Interviewer: The target is a bacterial SnoaL-like domain-containing protein, with this sequence: MPPEDIVAGQLAAYNRRDLEQFLSYYADPVRLCSFPSGEELADLSGPAFRPRYQALFESSPNLRATVSSRITLGDIVIDEELVTGFMGDRTIQAVAIYQVGPDKIERVWFVDRGLAARDQRREEQQ

The starting minibinder is: SEEERKKEEAYQEAMKKVQEMLKRYYGEEDFKAVFSGNPSEEARERYELFLELMKALSEAVKKAVNQ

Computed backbone of the complex, before any changes:
Amino acid sequence: MPPEDIVAGQLAAYNRRDLEQFLSYYADPVRLCSFPSGEELADLSGPAFRPRYQALFESSPNLRATVSSRITLGDIVIDEELVTGFMGDRTIQAVAIYQVGPDKIERVWFVDRGLAARDQRREEQQ
Amino acid sequence: SEEERKKEEAYQEAMKKVQEMLKRYYGEEDFKAVFSGNPSEEARERYELFLELMKALSEAVKKAVNQ
Repeated sequence: MPPEDIVAGQLAAYNRRDLEQFLSYYADPVRLCSFPSGEELADLSGPAFRPRYQALFESSPNLRATVSSRITLGDIVIDEELVTGFMGDRTIQAVAIYQVGPDKIERVWFVDRGLAARDQRREEQQ
Repeated sequence: SEEERKKEEAYQEAMKKVQEMLKRYYGEEDFKAVFSGNPSEEARERYELFLELMKALSEAVKKAVNQ
């Protein structure tokens, strides 16, 4: 399955808030990291991945992620995302970098937003 | 080789798209101020971080393409 189809599949599941289908696109364990530092986000990675997204889906009945731009090169997919309905009615912008294995997403990086993002990180921490 | 040339062309096209994506993500008004030669301190800091992120992302993507 092409890397972009795997990433599109998890996005469709995310938009249905279908936790089991969403998780089925990810390796176990998966590592979610910040970029460019590469620091692993322990509250989103490995055993934390399922409960974090379960809580998000339960708190966000109108959750919707839209990809305005997608770049695919090799096993890397880069999505520019706008997420509405996040934890109620919040709107989030994100750039996510996916490293896709043969069948599953193995690692994700979220791009830091700069110096102001250090304070904004408190807002986006879920 | 021809294969290497095609990979490099695809990489360069992808990196142009990434640059435009990150410029939108950080805000074009701030980057316009930098290029006009009269940036605020905040605009300059965001521009410098943009360049750092472009370099890091470029290296990661190029590594993935060449594996």

Designer: All structures and binding effects here are predictions, not measurements, and may be mistaken.

Interviewer: The first step is R24H+Y25V, in the binder's first helix. How does it fare?

Designer: It ranks lower than the start. Binder Arg24 forms a salt bridge with target Glu80, while binder Tyr25 lies against the target's Gln93, Ala94, Val95, Val111 and Arg113 and hydrogen-bonds to the Val111 backbone. The variant has no reliable modelled placement. Shorter side chains may fail to reach these partners, but neither mutation can be blamed alone.

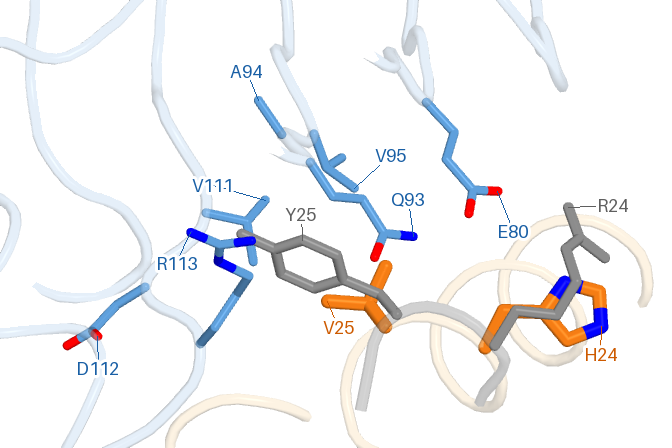
R24H+Y25V, with old side chains gray, new ones orange and target residues blue, including Glu80, Val95 and Val111. The close-ups each come from a single predicted structure, whose polar contacts are dashed; the text counts only contacts that most of the models share.

Interviewer: What about L57Y, in the third helix?

Designer: The predicted effect is negative. Binder Leu57 rests against the target's hydrophobic Phe35, Ile78 and Ile97. With tyrosine the binding arrangement is uncertain; a larger ring with a polar tip may fit this patch poorly.

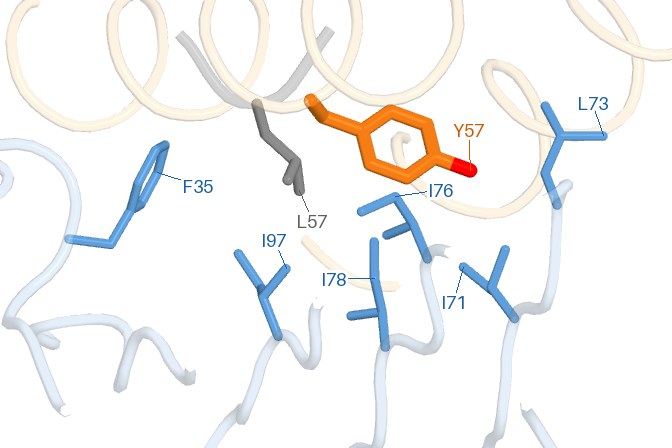
L57Y with target Phe35, Ile78 and Ile97.

Interviewer: And L22Y, in the first helix?

Designer: It is computed to be unfavorable. Binder Leu22 only grazes target Val111, and the variant cannot be placed with confidence, so the contacts do not explain the result.

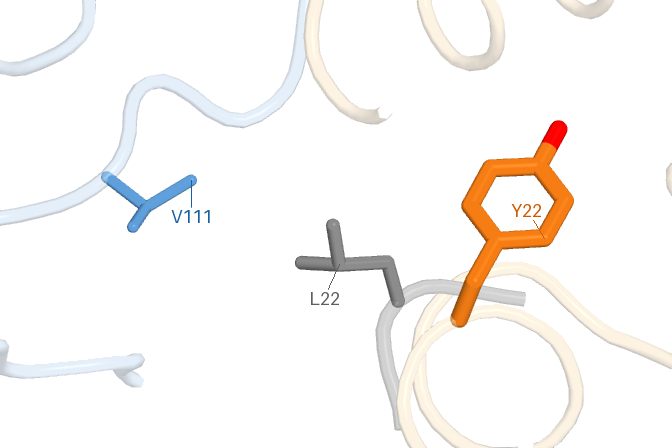
L22Y with target Val111.

Interviewer: What does V61L do in the third helix?

Designer: It ranks far higher than the start and becomes the best design so far. Binder Val61 touches target Leu73, whereas leucine also reaches Ile76 and Ile78. Its extra length probably fills space over these hydrophobic strand residues, and leucine generally suits a helix better than valine.

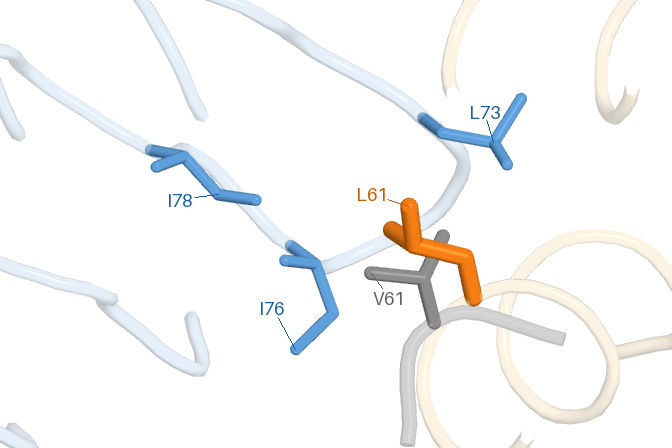
V61L with target Leu73, Ile76 and Ile78.

Interviewer: Starting from that design, how does M21R+L61F compare?

Designer: The predicted effect is strongly negative. In the first helix, binder Met21 contacts target Ile71, Ile78, Glu80 and Val95, while binder Leu61 covers the neighboring hydrophobic patch. No dependable complex emerges for the variant. Arginine may bury a charge, or phenylalanine may crowd its neighbors, but this step cannot separate the two.

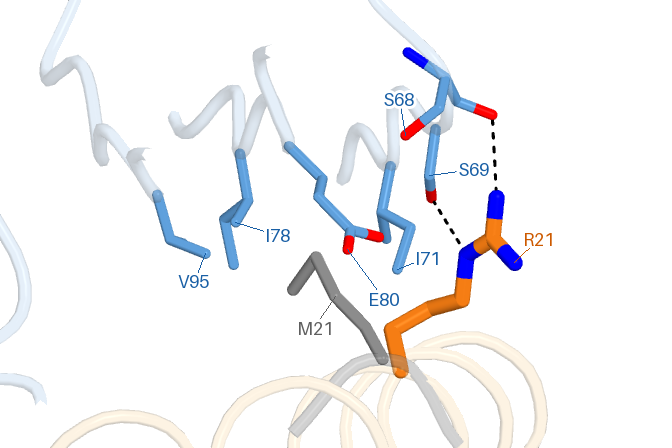
M21R with target Ile71, Ile78, Glu80 and Val95.

Interviewer: What happens with A56I, in the third helix?

Designer: The ranking is essentially unchanged, so alanine stays. Binder Ala56 touches target Phe35, and isoleucine adds Ile76 and Trp109. The binder's Leu49 and Glu52 also gain contacts, but its first helix loses some with target Ile71 and Leu73. The gains and losses may cancel.

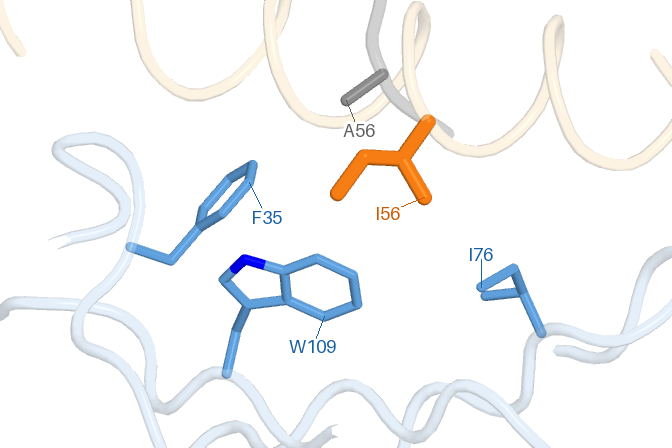
A56I with target Phe35, Ile76 and Trp109, the old binder overlaid on the new pose.

Interviewer: And A10F, in the first helix?

Designer: It ranks far lower. Binder Ala10 hardly reaches target Leu73, while phenylalanine settles against it, and binder Leu57 gains contact with target Ile78. These changes do not account for the drop; added contact need not mean a better design.

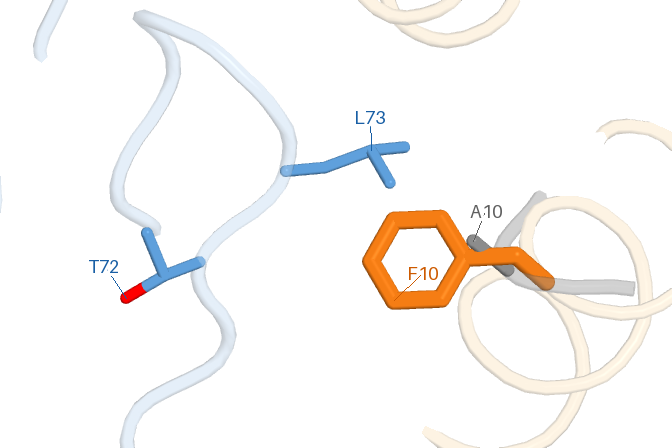
A10F with target Thr72 and Leu73.

Interviewer: How does A64P fare, near the end of the third helix?

Designer: It is computed to be highly unfavorable. Binder Ala64 sits against target Ile76, but proline keeps no consistent contact. The binder shifts, and its Leu53, Leu57 and Val65 part from target Val111, Phe35 and Leu73, respectively. Proline cannot donate a backbone hydrogen bond, so it probably distorts the helix.

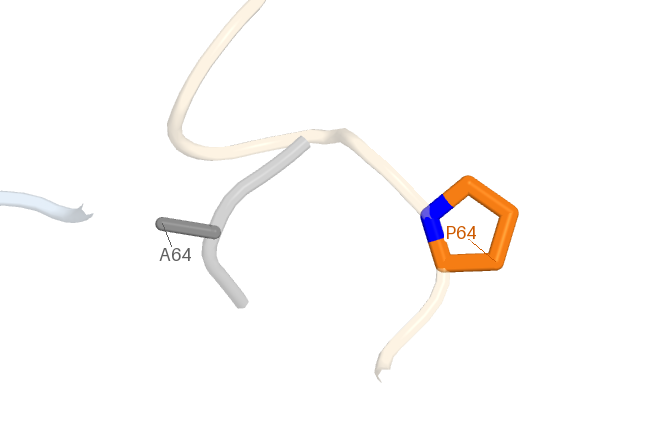
A64P, with the old binder overlaid on the new pose and no target residue near enough to draw.

Interviewer: What about A60L, in the same helix?

Designer: The predicted effect is positive, and it joins V61L in the best design so far. Binder Ala60 has no steady partner, whereas leucine reaches target Ile76 and Trp109. Binder Tyr11 also picks up target Leu73. The larger side chain likely buries hydrophobic surface that alanine leaves uncovered.

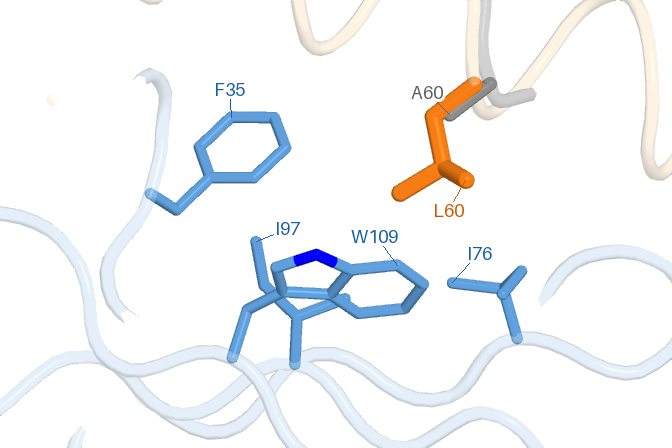
A60L with target Phe35, Ile76, Ile97 and Trp109.

Interviewer: On that background, what does M21H do?

Designer: It ranks lower. Binder Met21 now spans target Ser69, Ile71, Ile78, Glu80 and Val95. Histidine contacts only Ser69, forming a hydrogen bond, and binder Leu57 loses target Ile97. That bond seems a poor exchange for broad, largely hydrophobic packing.

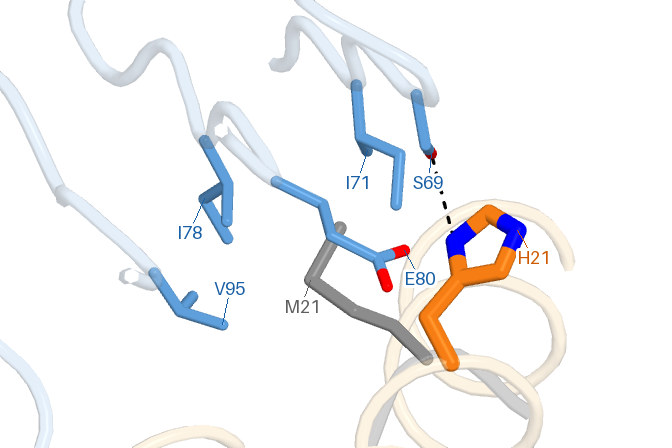
M21H with target Ser69, Ile71, Ile78 and Val95.

Interviewer: And M21I+E45D, in the first and third helices?

Designer: The predicted effect is about neutral, and neither is kept. Binder Ile21 retains methionine's partners except target Ile78, suggesting that another hydrophobic side chain can serve here. Binder Glu45 only brushes target Leu115, and the shorter aspartate has no lasting contact. Binder Tyr11 also loses target Leu73.

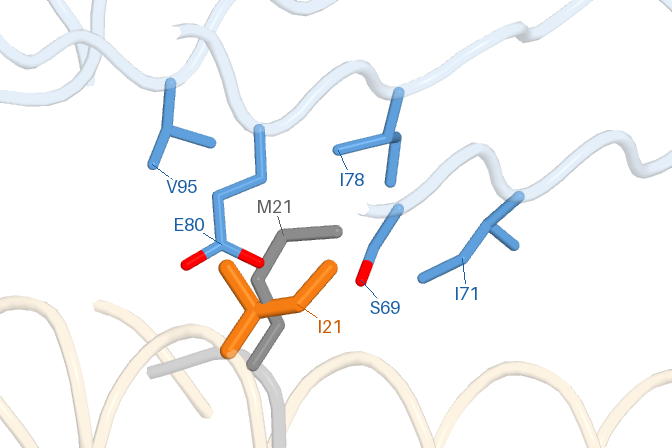
M21I with target Ser69, Ile71, Ile78, Glu80 and Val95.

Interviewer: How does A14L compare, in the first helix?

Designer: That mutation is computed to be unfavorable. Binder Ala14 touches target Leu73, and leucine adds Ile71, but binder Ala64 loses target Ile76. Extra bulk here may keep the third helix from sitting as closely.

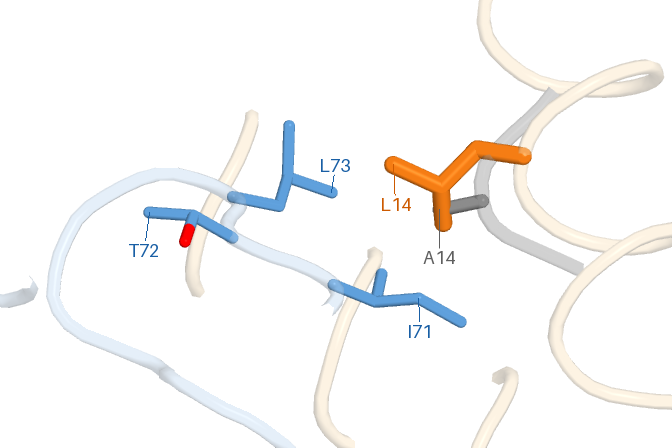
A14L with target Ile71, Thr72 and Leu73.

Interviewer: What comes of L53K+L60R, both in the third helix?

Designer: The pair ranks much lower. Binder Lys53 keeps leucine's contacts with target Phe35 and Pro36 but loses Val111. Binder Arg60 retains target Ile76 and forms a salt bridge with Asp75, but loses Trp109. The binder shifts, gaining hydrogen bonds to the target backbone at Arg113 and Leu115 while losing packing elsewhere. The polar gains apparently fail to offset the hydrophobic losses, though each mutation's share is unknown.

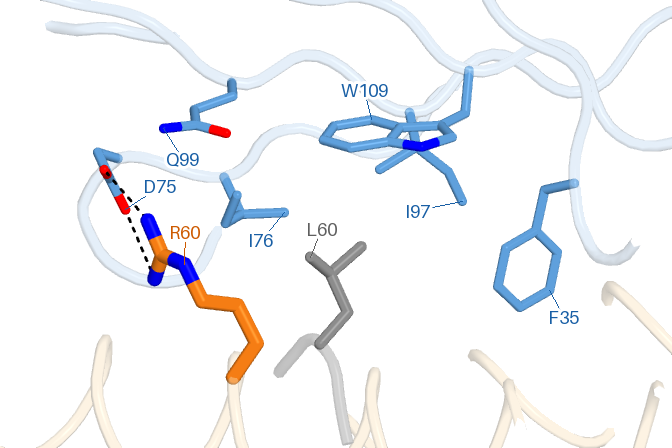
L60R with target Asp75, Ile76 and Trp109.

Interviewer: And E52M+A64S, along that helix?

Designer: It ranks about the same and is not carried forward. Binder Met52 touches target Pro36, as glutamate does. Binder Ser64 trades alanine's contact with target Ile76 for hydrogen bonds to Asp75 and the backbones of Leu73 and Asp75. Binder Tyr25 loses target Gln93. A small polar side chain seems tolerable beside the target's Asp75 loop, at least in this pairing.

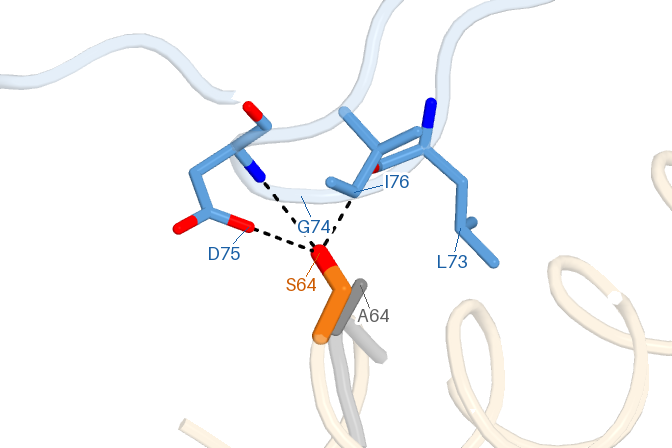
A64S with target Leu73, Gly74, Asp75 and Ile76.

Interviewer: What about L49E+L53S, also in the third helix?

Designer: This step is computed to be favorable, so both mutations enter the best design so far. Binder Leu49 only skims target Asp112, Arg113 and Gly114, and glutamate has no stable partner. Binder Leu53 presses against target Phe35, Pro36 and Val111, which serine scarcely reaches. Meanwhile, binder Tyr26 gains target Val111, and binder Ala56 replaces binder Glu52 against target Pro36. Removing bulk may let neighbors settle, but the contacts give no clear explanation, and neither mutation can take sole credit.

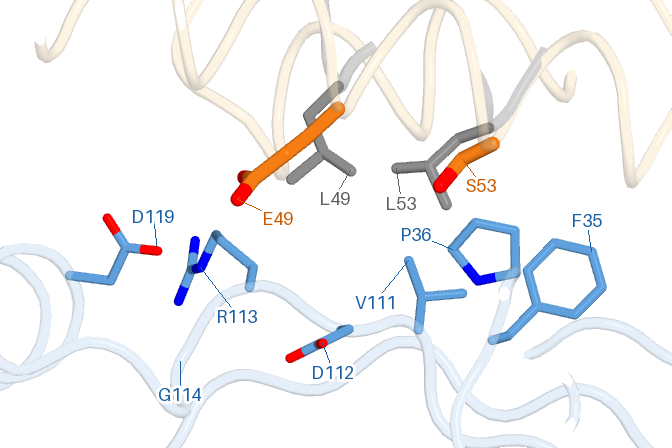
L49E+L53S with target Phe35, Pro36, Val111 and Arg113.

Interviewer: From there, what does L61A do?

Designer: It has a large negative predicted effect. Binder Leu61 covers target Leu73, Ile76 and Ile78, while alanine keeps only Leu73. The binder moves, gaining some first-helix contacts, but its Ala56 leaves target Phe35 and Pro36, and its Ala64 leaves target Ile76. Together with the valine comparison, this suggests that leucine's reach anchors the third helix.

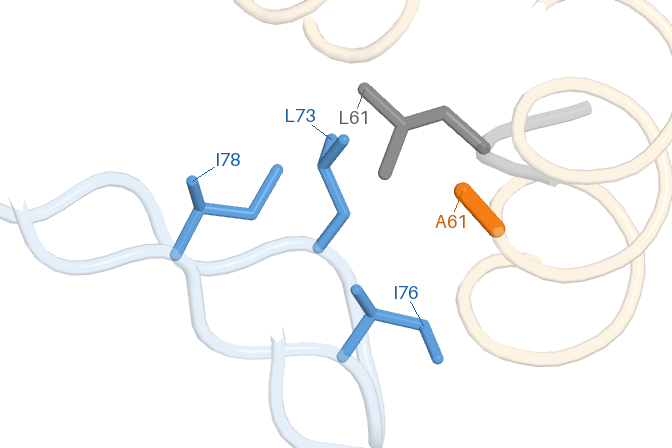
L61A with target Leu73, Ile76 and Ile78.

Interviewer: How does Y25F fare, in the first helix?

Designer: The ranking hardly moves, and tyrosine stays. Without the hydroxyl, binder Phe25 loses the hydrogen bond to the backbone of target Val111. Its ring still lies against target Ala94, Val95, Val111 and Arg113, and its backbone still hydrogen-bonds to Arg113. The ring appears to matter more than the hydroxyl.

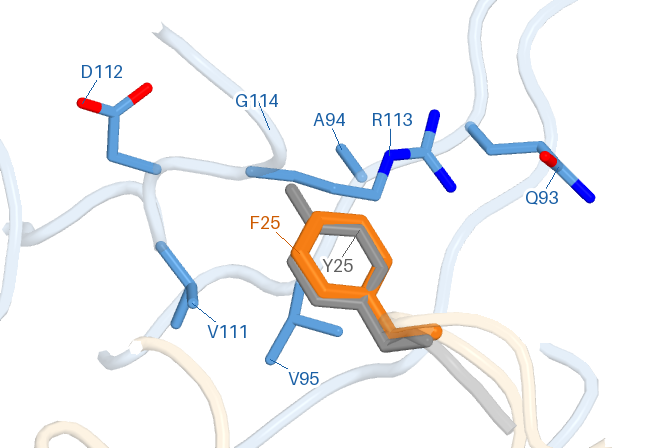
Y25F with target Ala94, Val95, Val111 and Arg113.

Interviewer: Which design is best overall?

Designer: The one carrying L49E+L53S+A60L+V61L. It ranks far higher than the start, and its interface is predicted with confidence. Its sequence is: SEEERKKEEAYQEAMKKVQEMLKRYYGEEDFKAVFSGNPSEEARERYEEFLESMKALSELLKKAVNQ

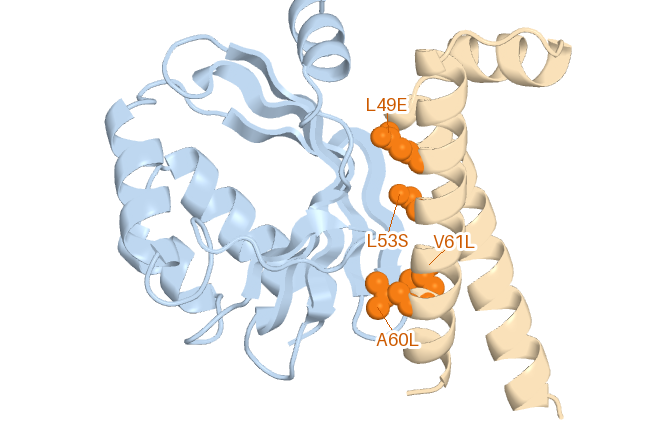
The whole final complex, with the target pale blue, the binder pale orange and side chains that differ from the start as orange spheres.

Interviewer: What does this target want from a binder?

Designer: The predictions favor hydrophobic side chains sized to fit the target's strands. On the binder's third helix, that means leucines at 57, 60 and 61, together covering target Phe35, Leu73, Ile76, Ile78, Ile97 and Trp109. Small residues suffice at binder positions 56 and 64, and Glu49 with Ser53 is preferred to a pair of leucines.

On the first helix, they favor methionine or perhaps isoleucine at 21, and an aromatic ring at 25 against target Val95 and Val111. Binder Arg24 pairs with target Glu80, and binder Tyr26 hydrogen-bonds to the backbone of target Asp112, though no step isolates either contribution.

In the binder, the predictions argue against bulky replacements at 10 and 14, tyrosine at 22 or 57, histidine at 21, short side chains at 61 and proline at 64. Positive charges at 21, 53 and 60 also look risky, although they appear only in paired mutations.